The starting design is a 73-residue minibinder that sits along an exposed strand of its target, a universal stress protein from Dialister. Neither it nor any mutant was made or tested, so all structures and binding effects here are predictions.

Target sequence: MDIKKILVPIDGSDASERAFSYAVAFAKKTAAELILLYVVDADVLMYPVYRVSLAETDTASVKKKGEDILALYAQDAPEDVKVRRMVTIGVPGSSIIRTAEAEGVDLIVMGNSGKGSVSSFVMGSVSHYTVHHAKCPVLIVK

Starting design: MKITKKDVKKSMKSVKKQFPDPKYPPLLLYDKDTGELLAVTFSKKPAKSMKKIFKEDLELKVYIVDDDGEFLQ

Predicted complex (target, then binder):
Amino acid sequence: MDIKKILVPIDGSDASERAFSYAVAFAKKTAAELILLYVVDADVLMYPVYRVSLAETDTASVKKKGEDILALYAQDAPEDVKVRRMVTIGVPGSSIIRTAEAEGVDLIVMGNSGKGSVSSFVMGSVSHYTVHHAKCPVLIVK
Amino acid sequence: MKITKKDVKKSMKSVKKQFPDPKYPPLLLYDKDTGELLAVTFSKKPAKSMKKIFKEDLELKVYIVDDDGEFLQ
Repeated sequence: MDIKKILVPIDGSDASERAFSYAVAFAKKTAAELILLYVVDADVLMYPVYRVSLAETDTASVKKKGEDILALYAQDAPEDVKVRRMVTIGVPGSSIIRTAEAEGVDLIVMGNSGKGSVSSFVMGSVSHYTVHHAKCPVLIVK
Repeated sequence: MKITKKDVKKSMKSVKKQFPDPKYPPLLLYDKDTGELLAVTFSKKPAKSMKKIFKEDLELKVYIVDDDGEFLQ
């Protein structure tokens, strides 16, 4: 199997940072392209205050925050790793799946945002949805 | 640090309970140096193919355990 594209969903958590670090190491070995995806959660944008008052301006502002976060991650990537950044608005799990399919992603590497104990592994809802619907392998980093 | 079969069995049972779909059998990745569970992978691909990715292509220092509890060499 040839890994040419790796999707890395980023939410700014420590787990997504660890997932990014694994994906960078893999891309260095395989020459795969990294696609960093930040999903602006559509449910947050549907909060009545934002929907009524300045939805267009609020959308641009939240997309810029995603772009800024991804730029910080891209700065930490080695210069010989090809990185592409994508910001989308939507439901996180379905947005990850749509992006993976549209881009022909070969591997999804993502952090686990679920609560867990020292002795147990607990998947978060986004991870669970991604595993259930993905057509490619999914690596969930603890 | 040594990984015990009892700890692996407990972890695998927990993971399968959370995602019981037999089409996506979990593989557990344990750090060789610390014995800690680092990651879990889910794939329809054969465990042998996934082992190649993690050990050969990515060169992770891990033990990989399949859904039967067997360590992949």

The binder's second strand and the following loop form backbone hydrogen bonds with target Val138, Ile140 and Lys142. On one side, the binder's first helix and Phe19 meet the target loop from Phe121 to Met123 and the helix bearing His128, Val131 and His132. On the other, its second helix and the next loop lie against target Met1, Tyr22, Phe26, Lys29, Pro137 and Leu139.

Every swap is in the binder. Each mutant is built on and compared with the reference, the best design so far, which at first is the starting design.

What happens when Val15, in the first helix, is swapped to Ile?

Result: Predicted affinity stays about the same, and the swap is not kept. Both valine and isoleucine rest against target Phe121. They are similar branched, nonpolar side chains, and the extra carbon finds no new partner.

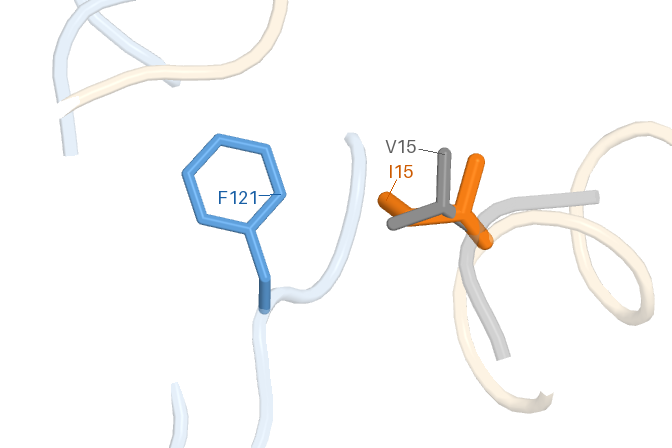
Val15 to Ile is shown beside target Phe121, with the old side chain gray, the new one orange and target residues blue. The close-ups each come from a single predicted structure, whose polar contacts are dashed; a bond that most other predictions lack is treated as absent in the text.

How does Leu38 to Glu, in the second strand, affect binding?

Result: Little change is predicted, so the reference stands. The backbone hydrogen bond to target Lys142 persists, and glutamate adds packing and a hydrogen bond with target Tyr22. The cost of pulling a charged group away from water may offset that gain.

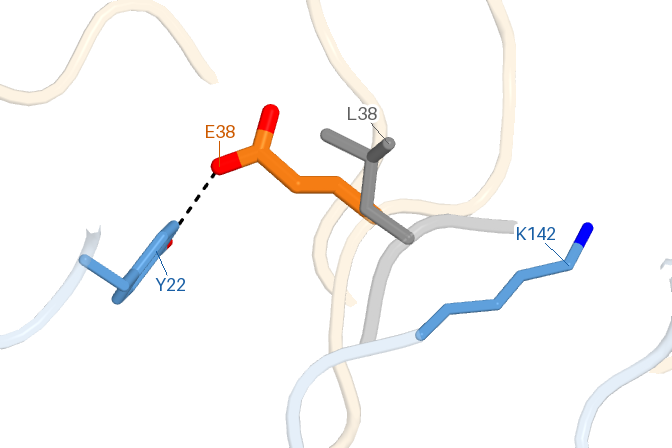
Leu38 to Glu is shown with target Tyr22 and Lys142.

What follows from combining Gln18 to Arg, Leu37 to Ala, Ile53 to Met and Asp57 to His?

Result: This mutant is predicted to bind far worse and is discarded. It has no reliable placement on the target. In the reference, Gln18 hydrogen-bonds to the backbone of target Phe121 and Met123, and Ile53 lies against target Met1 and Phe26, while Leu37 and Asp57 only graze the surface. Losing the glutamine's amide is a plausible cause, but no swap is isolated.

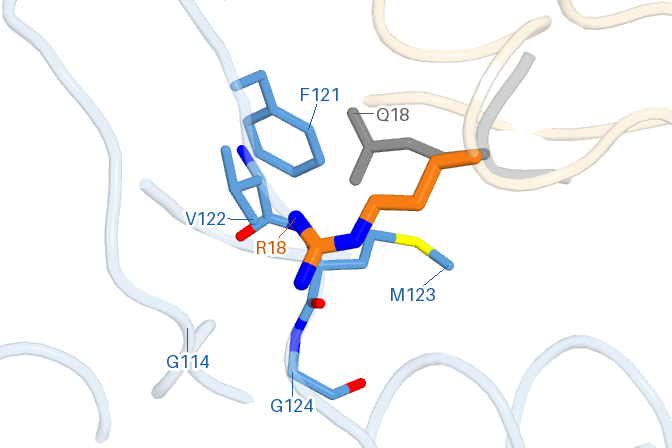
Gln18 to Arg is overlaid on the reference pose near target Phe121, Val122 and Met123.

How does a mutant with Val15 to Thr, Tyr24 to Pro, Val40 to Ile and Leu58 to Ile fare?

Result: Its predicted binding is about level with the reference, which stays. Ile40 preserves valine's packing against target Phe121 and its backbone bond to Ile140. Thr15 loses touch with target Phe121, Ile58 with Phe26, and Pro24 gives up the tyrosine's glancing contacts. Those contacts appear dispensable, at least in this combination.

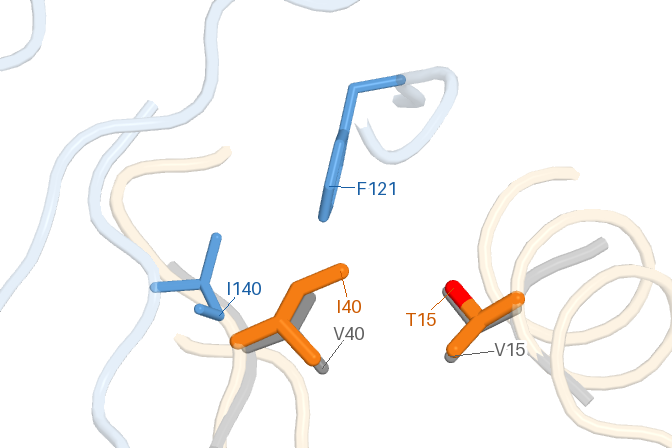
Val40 to Ile and Val15 to Thr are shown with target Phe121 and Ile140.

What does Lys45 to Ser do in the second helix?

Result: It makes little predicted difference and is dropped. Lysine lies against target Met1 and Pro137, whereas the short serine only brushes Met1. The lysine's packing therefore seems to contribute little.

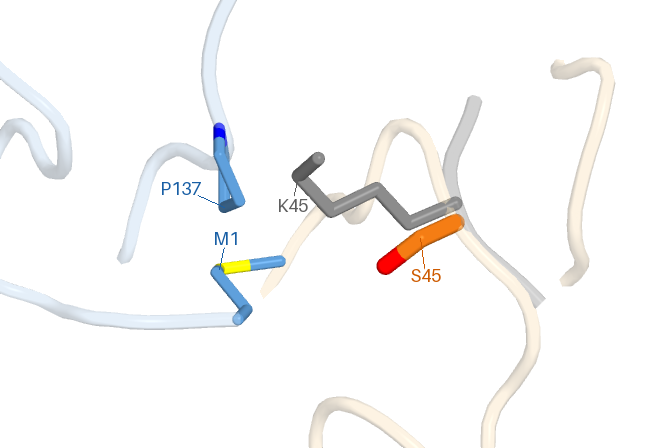
Lys45 to Ser is shown with target Met1 and Pro137.

What about Leu58 to Pro, in the loop after that helix?

Result: Predicted affinity falls sharply, and the reference is unchanged. Leucine rests on target Phe26, but the mutant cannot be placed with confidence. Since the mutant carrying Ile58 lost that contact without harm, a likelier explanation is that proline's rigid ring and missing backbone NH distort the loop.

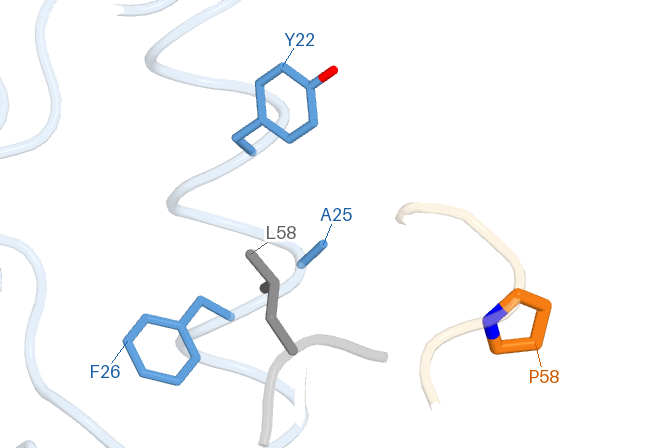
Leu58 to Pro is overlaid on the reference pose near target Tyr22, Ala25 and Phe26.

How does Ser43 to Met, in the loop before the second helix, compare?

Result: The swap is expected to hurt and is not kept. Methionine meets target Pro137, as serine does, while binder Met50 loses its own contact with that proline. The longer side chain gains no new partner to make up for any disturbance.

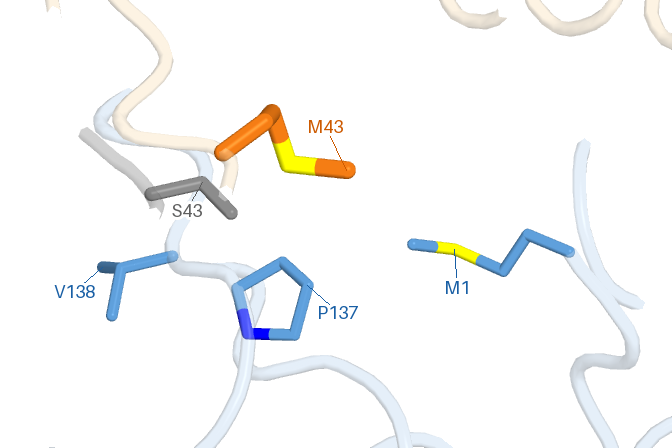
Ser43 to Met is shown with target Met1, Pro137 and Val138.

What is the effect of Leu58 to Glu?

Result: Much weaker binding is predicted, and the reference holds. Leucine's contact with target Phe26 gives way to an uncertain pose. A negative charge may be poorly suited to this nonpolar spot, or to a stretch that already holds binder Glu56, Asp57 and Glu59.

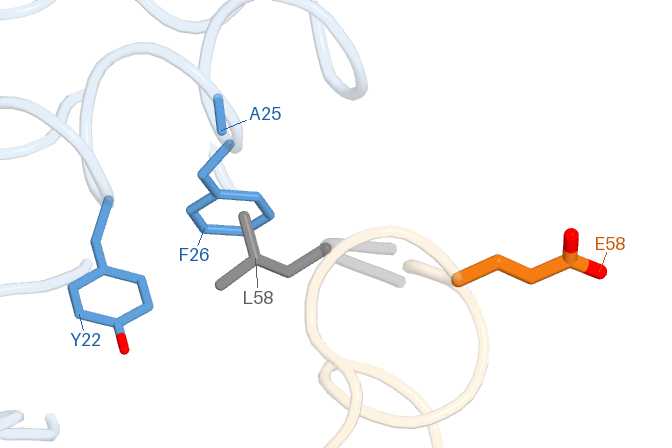
Leu58 to Glu is overlaid on the reference pose near target Tyr22, Ala25 and Phe26.

What happens with Ser43 to Trp?

Result: Predicted affinity hardly moves, so the swap is left behind. Tryptophan reaches beyond target Pro137 to Met1, Ile3, Phe26 and Leu107, and binder Tyr24 gains a hydrogen bond to the backbone of target Lys135. Binder Met50 again loses Pro137. The broad ring may recover what a bulky residue costs here, which methionine does not.

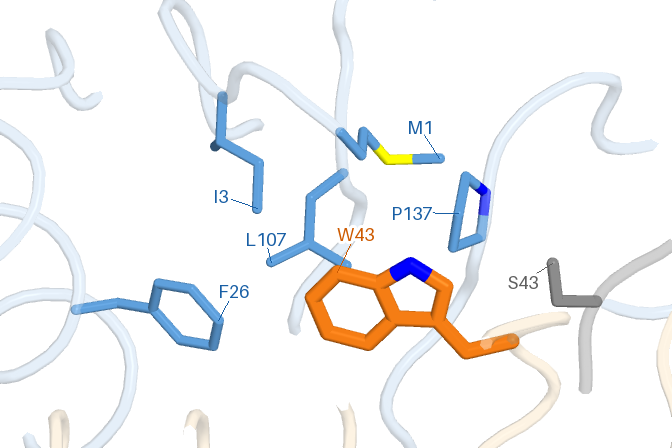
Ser43 to Trp is shown with target Met1, Ile3, Phe26, Leu107 and Pro137.

How does the binder respond to Val40 to Asp, in the second strand?

Result: It is predicted to bind far worse, with no dependable pose, and the swap is rejected. Valine packs against target Phe121 and pairs through its backbone with Ile140. Aspartate favors strands poorly and would put a charge among nonpolar side chains, either of which could undo the pairing.

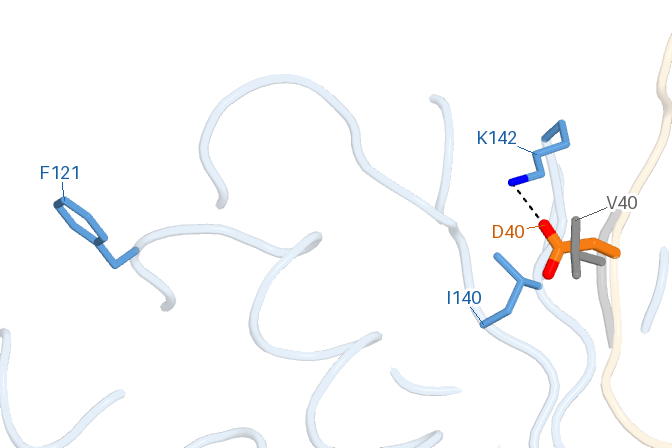
Val40 to Asp is shown with target Phe121, Ile140 and Lys142.

What does Leu38 to Ala do in the same strand?

Result: Predicted affinity rises, and this mutant becomes the reference. Alanine keeps the backbone bond to target Lys142 and adds nothing new, so the contacts do not explain the gain. A small side chain may let the strand settle more easily than leucine or glutamate does.

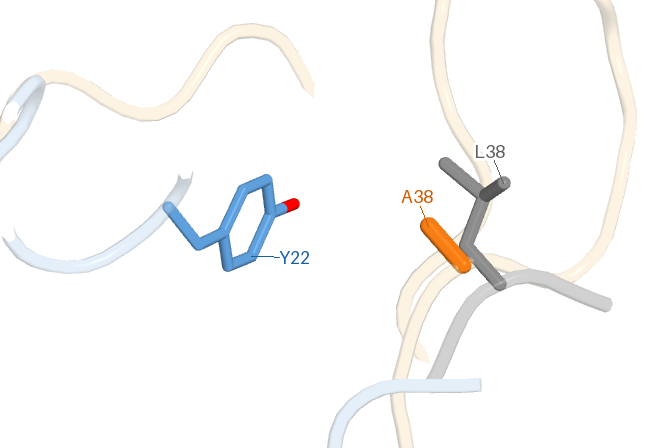
Leu38 to Ala is shown beside target Tyr22.

What comes of Val40 to Phe, Ser43 to Met, Leu58 to Lys and Glu59 to Tyr together?

Result: The set is expected to be roughly neutral and is not adopted. The binder shifts on the target. Phe40 keeps the backbone bond but packs against target Ile140 instead of Phe121, and Met43 stays on Pro137. Lys58 leaves target Phe26, while Tyr59 trades Lys29 for Ala25 and Lys28.

Elsewhere, binder Val15 and Gln18 lose contacts with the target's Phe121 loop, as binder Leu29, Ala39 and Ala47 gain others. Gains and losses may cancel. Position 58 can evidently hold a positive charge, at least in this setting.

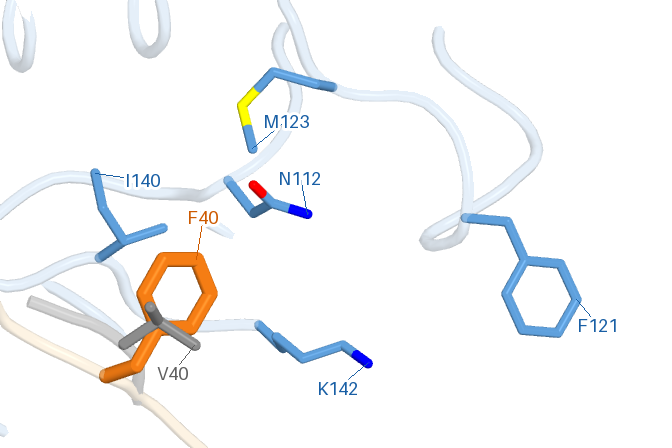
Val40 to Phe is shown with target Phe121, Met123 and Ile140.

What is the outcome of Pro46 to Leu, early in the second helix?

Result: This mutant is predicted to bind far better and takes over as the reference, with Ala38 retained. Proline makes no lasting contact, whereas leucine nestles among target Met1, Phe26, Leu107 and Pro137. Binder Ser49 now packs against target Met1 and hydrogen-bonds to its backbone, and binder Met50 reaches Phe26.

Covering this nonpolar patch probably outweighs the losses: binder Gln18 leaves target Val122, and binder Phe42 loses Ile140 and its backbone bond to Val138. Trp43 reached much the same patch without benefit, so the position from which it is approached seems to matter.

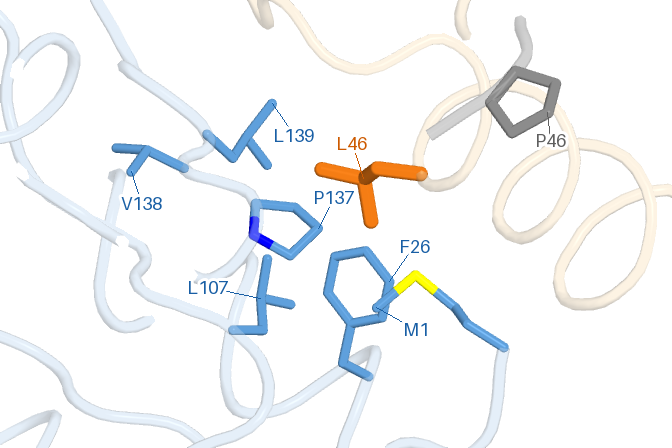
Pro46 to Leu is shown with the old binder overlaid on the new pose, near target Met1, Phe26, Leu107 and Pro137.

How do Lys10 to Glu, Ser49 to Thr, Leu60 to Ile and Phe71 to Leu act together?

Result: They are expected to help, and all are carried into the new reference. Positions 10 and 71 have no steady target partner before or after. Thr49 keeps serine's interactions with target Met1, and Ile60 keeps leucine's with Tyr22 and Ala25.

Binder Ser14 gains a hydrogen bond to the backbone of target Phe121, Thr41 packs against target Leu139, and Met50 against Tyr22, while binder Glu59 loses a salt bridge to target Lys28. A subtly better fit is plausible, but no single swap can be credited.

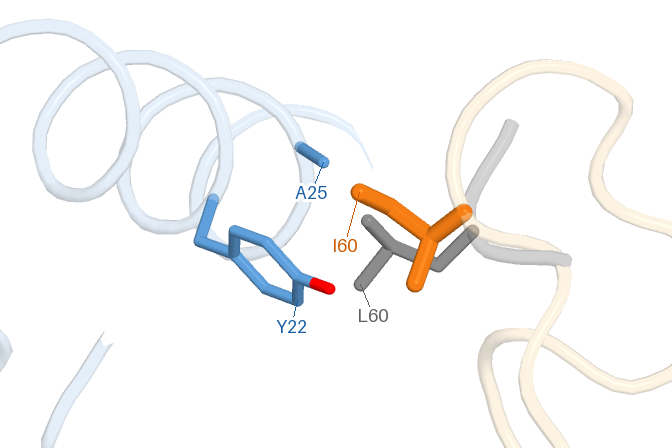
Leu60 to Ile is shown with target Tyr22 and Ala25.

What does Leu37 to Phe do, just before the second strand?

Result: Predicted affinity falls, so leucine stays. Both side chains meet target Phe121. Binder Thr41 loses target Leu139, although Val40 gains packing with target Ile140 and Glu59 regains its salt bridge. The larger ring may nudge the strand, but the contacts give no clear cause.

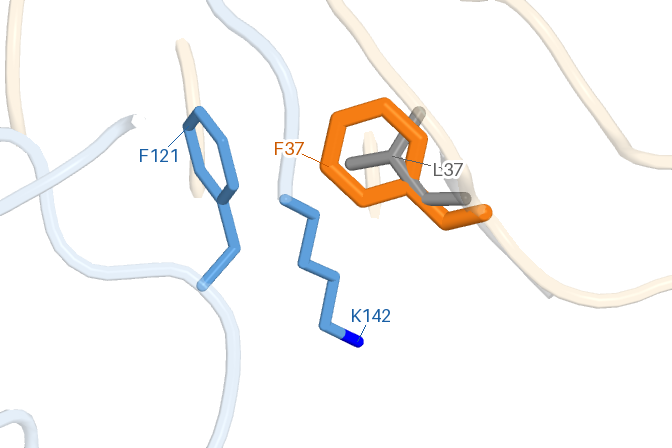
Leu37 to Phe is shown with target Phe121 and Lys142.

How does the combination of Val40 to Phe, Thr41 to Met, Thr49 to Val and Ile60 to Met fare?

Result: It is expected to hurt badly and is set aside. Met41 and Val49 lack threonine's hydroxyl, and the hydrogen bonds to the backbone of target Val138 and Met1 disappear. Phe40 moves from target Phe121 to Met123 and Ile140, and Met60 loses Ala25. Binder Phe42 and Phe54 also lose packing.

New contacts, such as Val49 with target Phe26, do not compensate. The missing hydroxyls are reasonable suspects, particularly as Phe40 was tolerated in another combination, but the blame cannot be assigned.

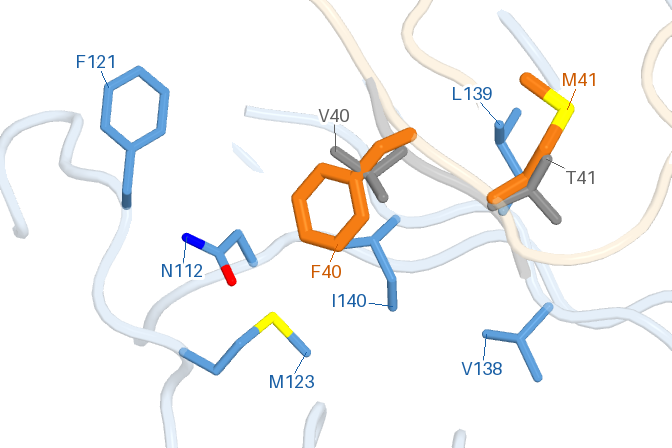
Val40 to Phe and Thr41 to Met are shown with target Phe121, Met123, Val138, Leu139 and Ile140.

What happens with Phe19 to Met, Leu37 to Tyr, Phe54 to Trp and Asp57 to Asn?

Result: Predicted affinity drops steeply, and the reference remains. Met19 touches target Met123, His128, Val131 and His132 as phenylalanine does, though without a flat ring. Tyr37 loses target Phe121, Trp54 exchanges Ala25 for Tyr22, and neutral Asn57 cannot keep the salt bridge to Lys29. Binder Ile60 also leaves target Tyr22. Several of these changes could contribute.

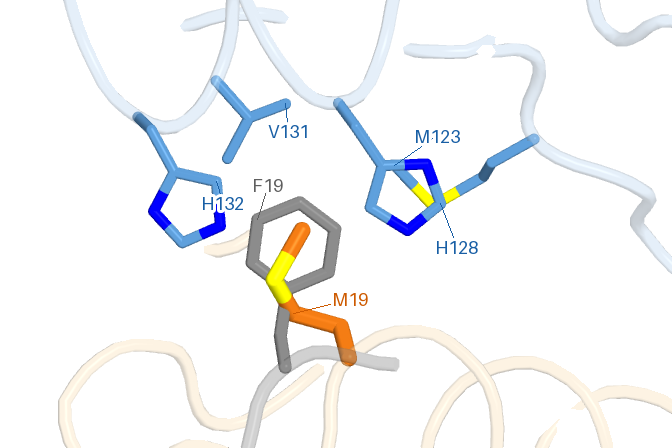
Phe19 to Met is shown with target Met123, His128, Val131 and His132.

The best design overall carries Lys10 to Glu, Leu38 to Ala, Pro46 to Leu, Ser49 to Thr, Leu60 to Ile and Phe71 to Leu. It is predicted to bind far better than the starting design, with a confidently modelled interface.

Final design: MKITKKDVKESMKSVKKQFPDPKYPPLLLYDKDTGELAAVTFSKKLAKTMKKIFKEDLEIKVYIVDDDGELLQ

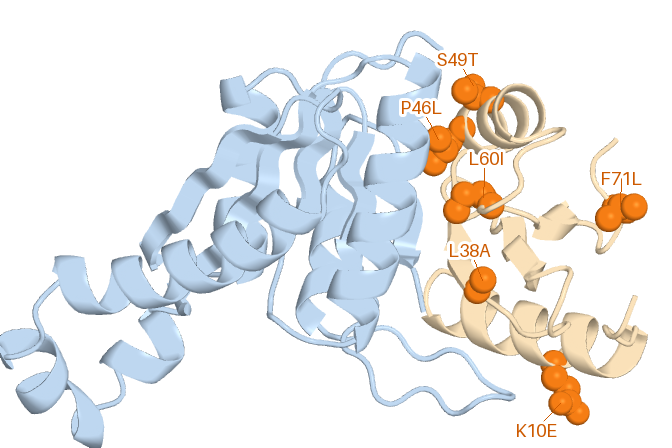
The whole final complex is shown with the target pale blue, the binder pale orange and side chains that differ from the start as orange spheres.

For this target, the predictions favor a binder strand paired with target Val138 to Lys142, with a small residue at binder position 38 and a nonpolar one at 40. The clearest gain comes from leucine at binder position 46, covering the patch formed by target Met1, Phe26, Leu107, Pro137 and Leu139. Binder Met50, Ile53, Phe54 and Ile60 extend that nonpolar packing along the target helix from Tyr22 to Lys29. Across the strand, binder Leu37 rests on target Phe121, and Phe19 lies against His128, Val131 and His132.

The favored design also offers polar groups to exposed target backbone through Ser14, Gln18, Thr41 and Thr49, and pairs Asp57 with target Lys29, although their separate contributions are untested. The predictions argue against aspartate at binder position 40, proline or glutamate at 58, and aromatic rings at 37, and they show no benefit from extra bulk at 43.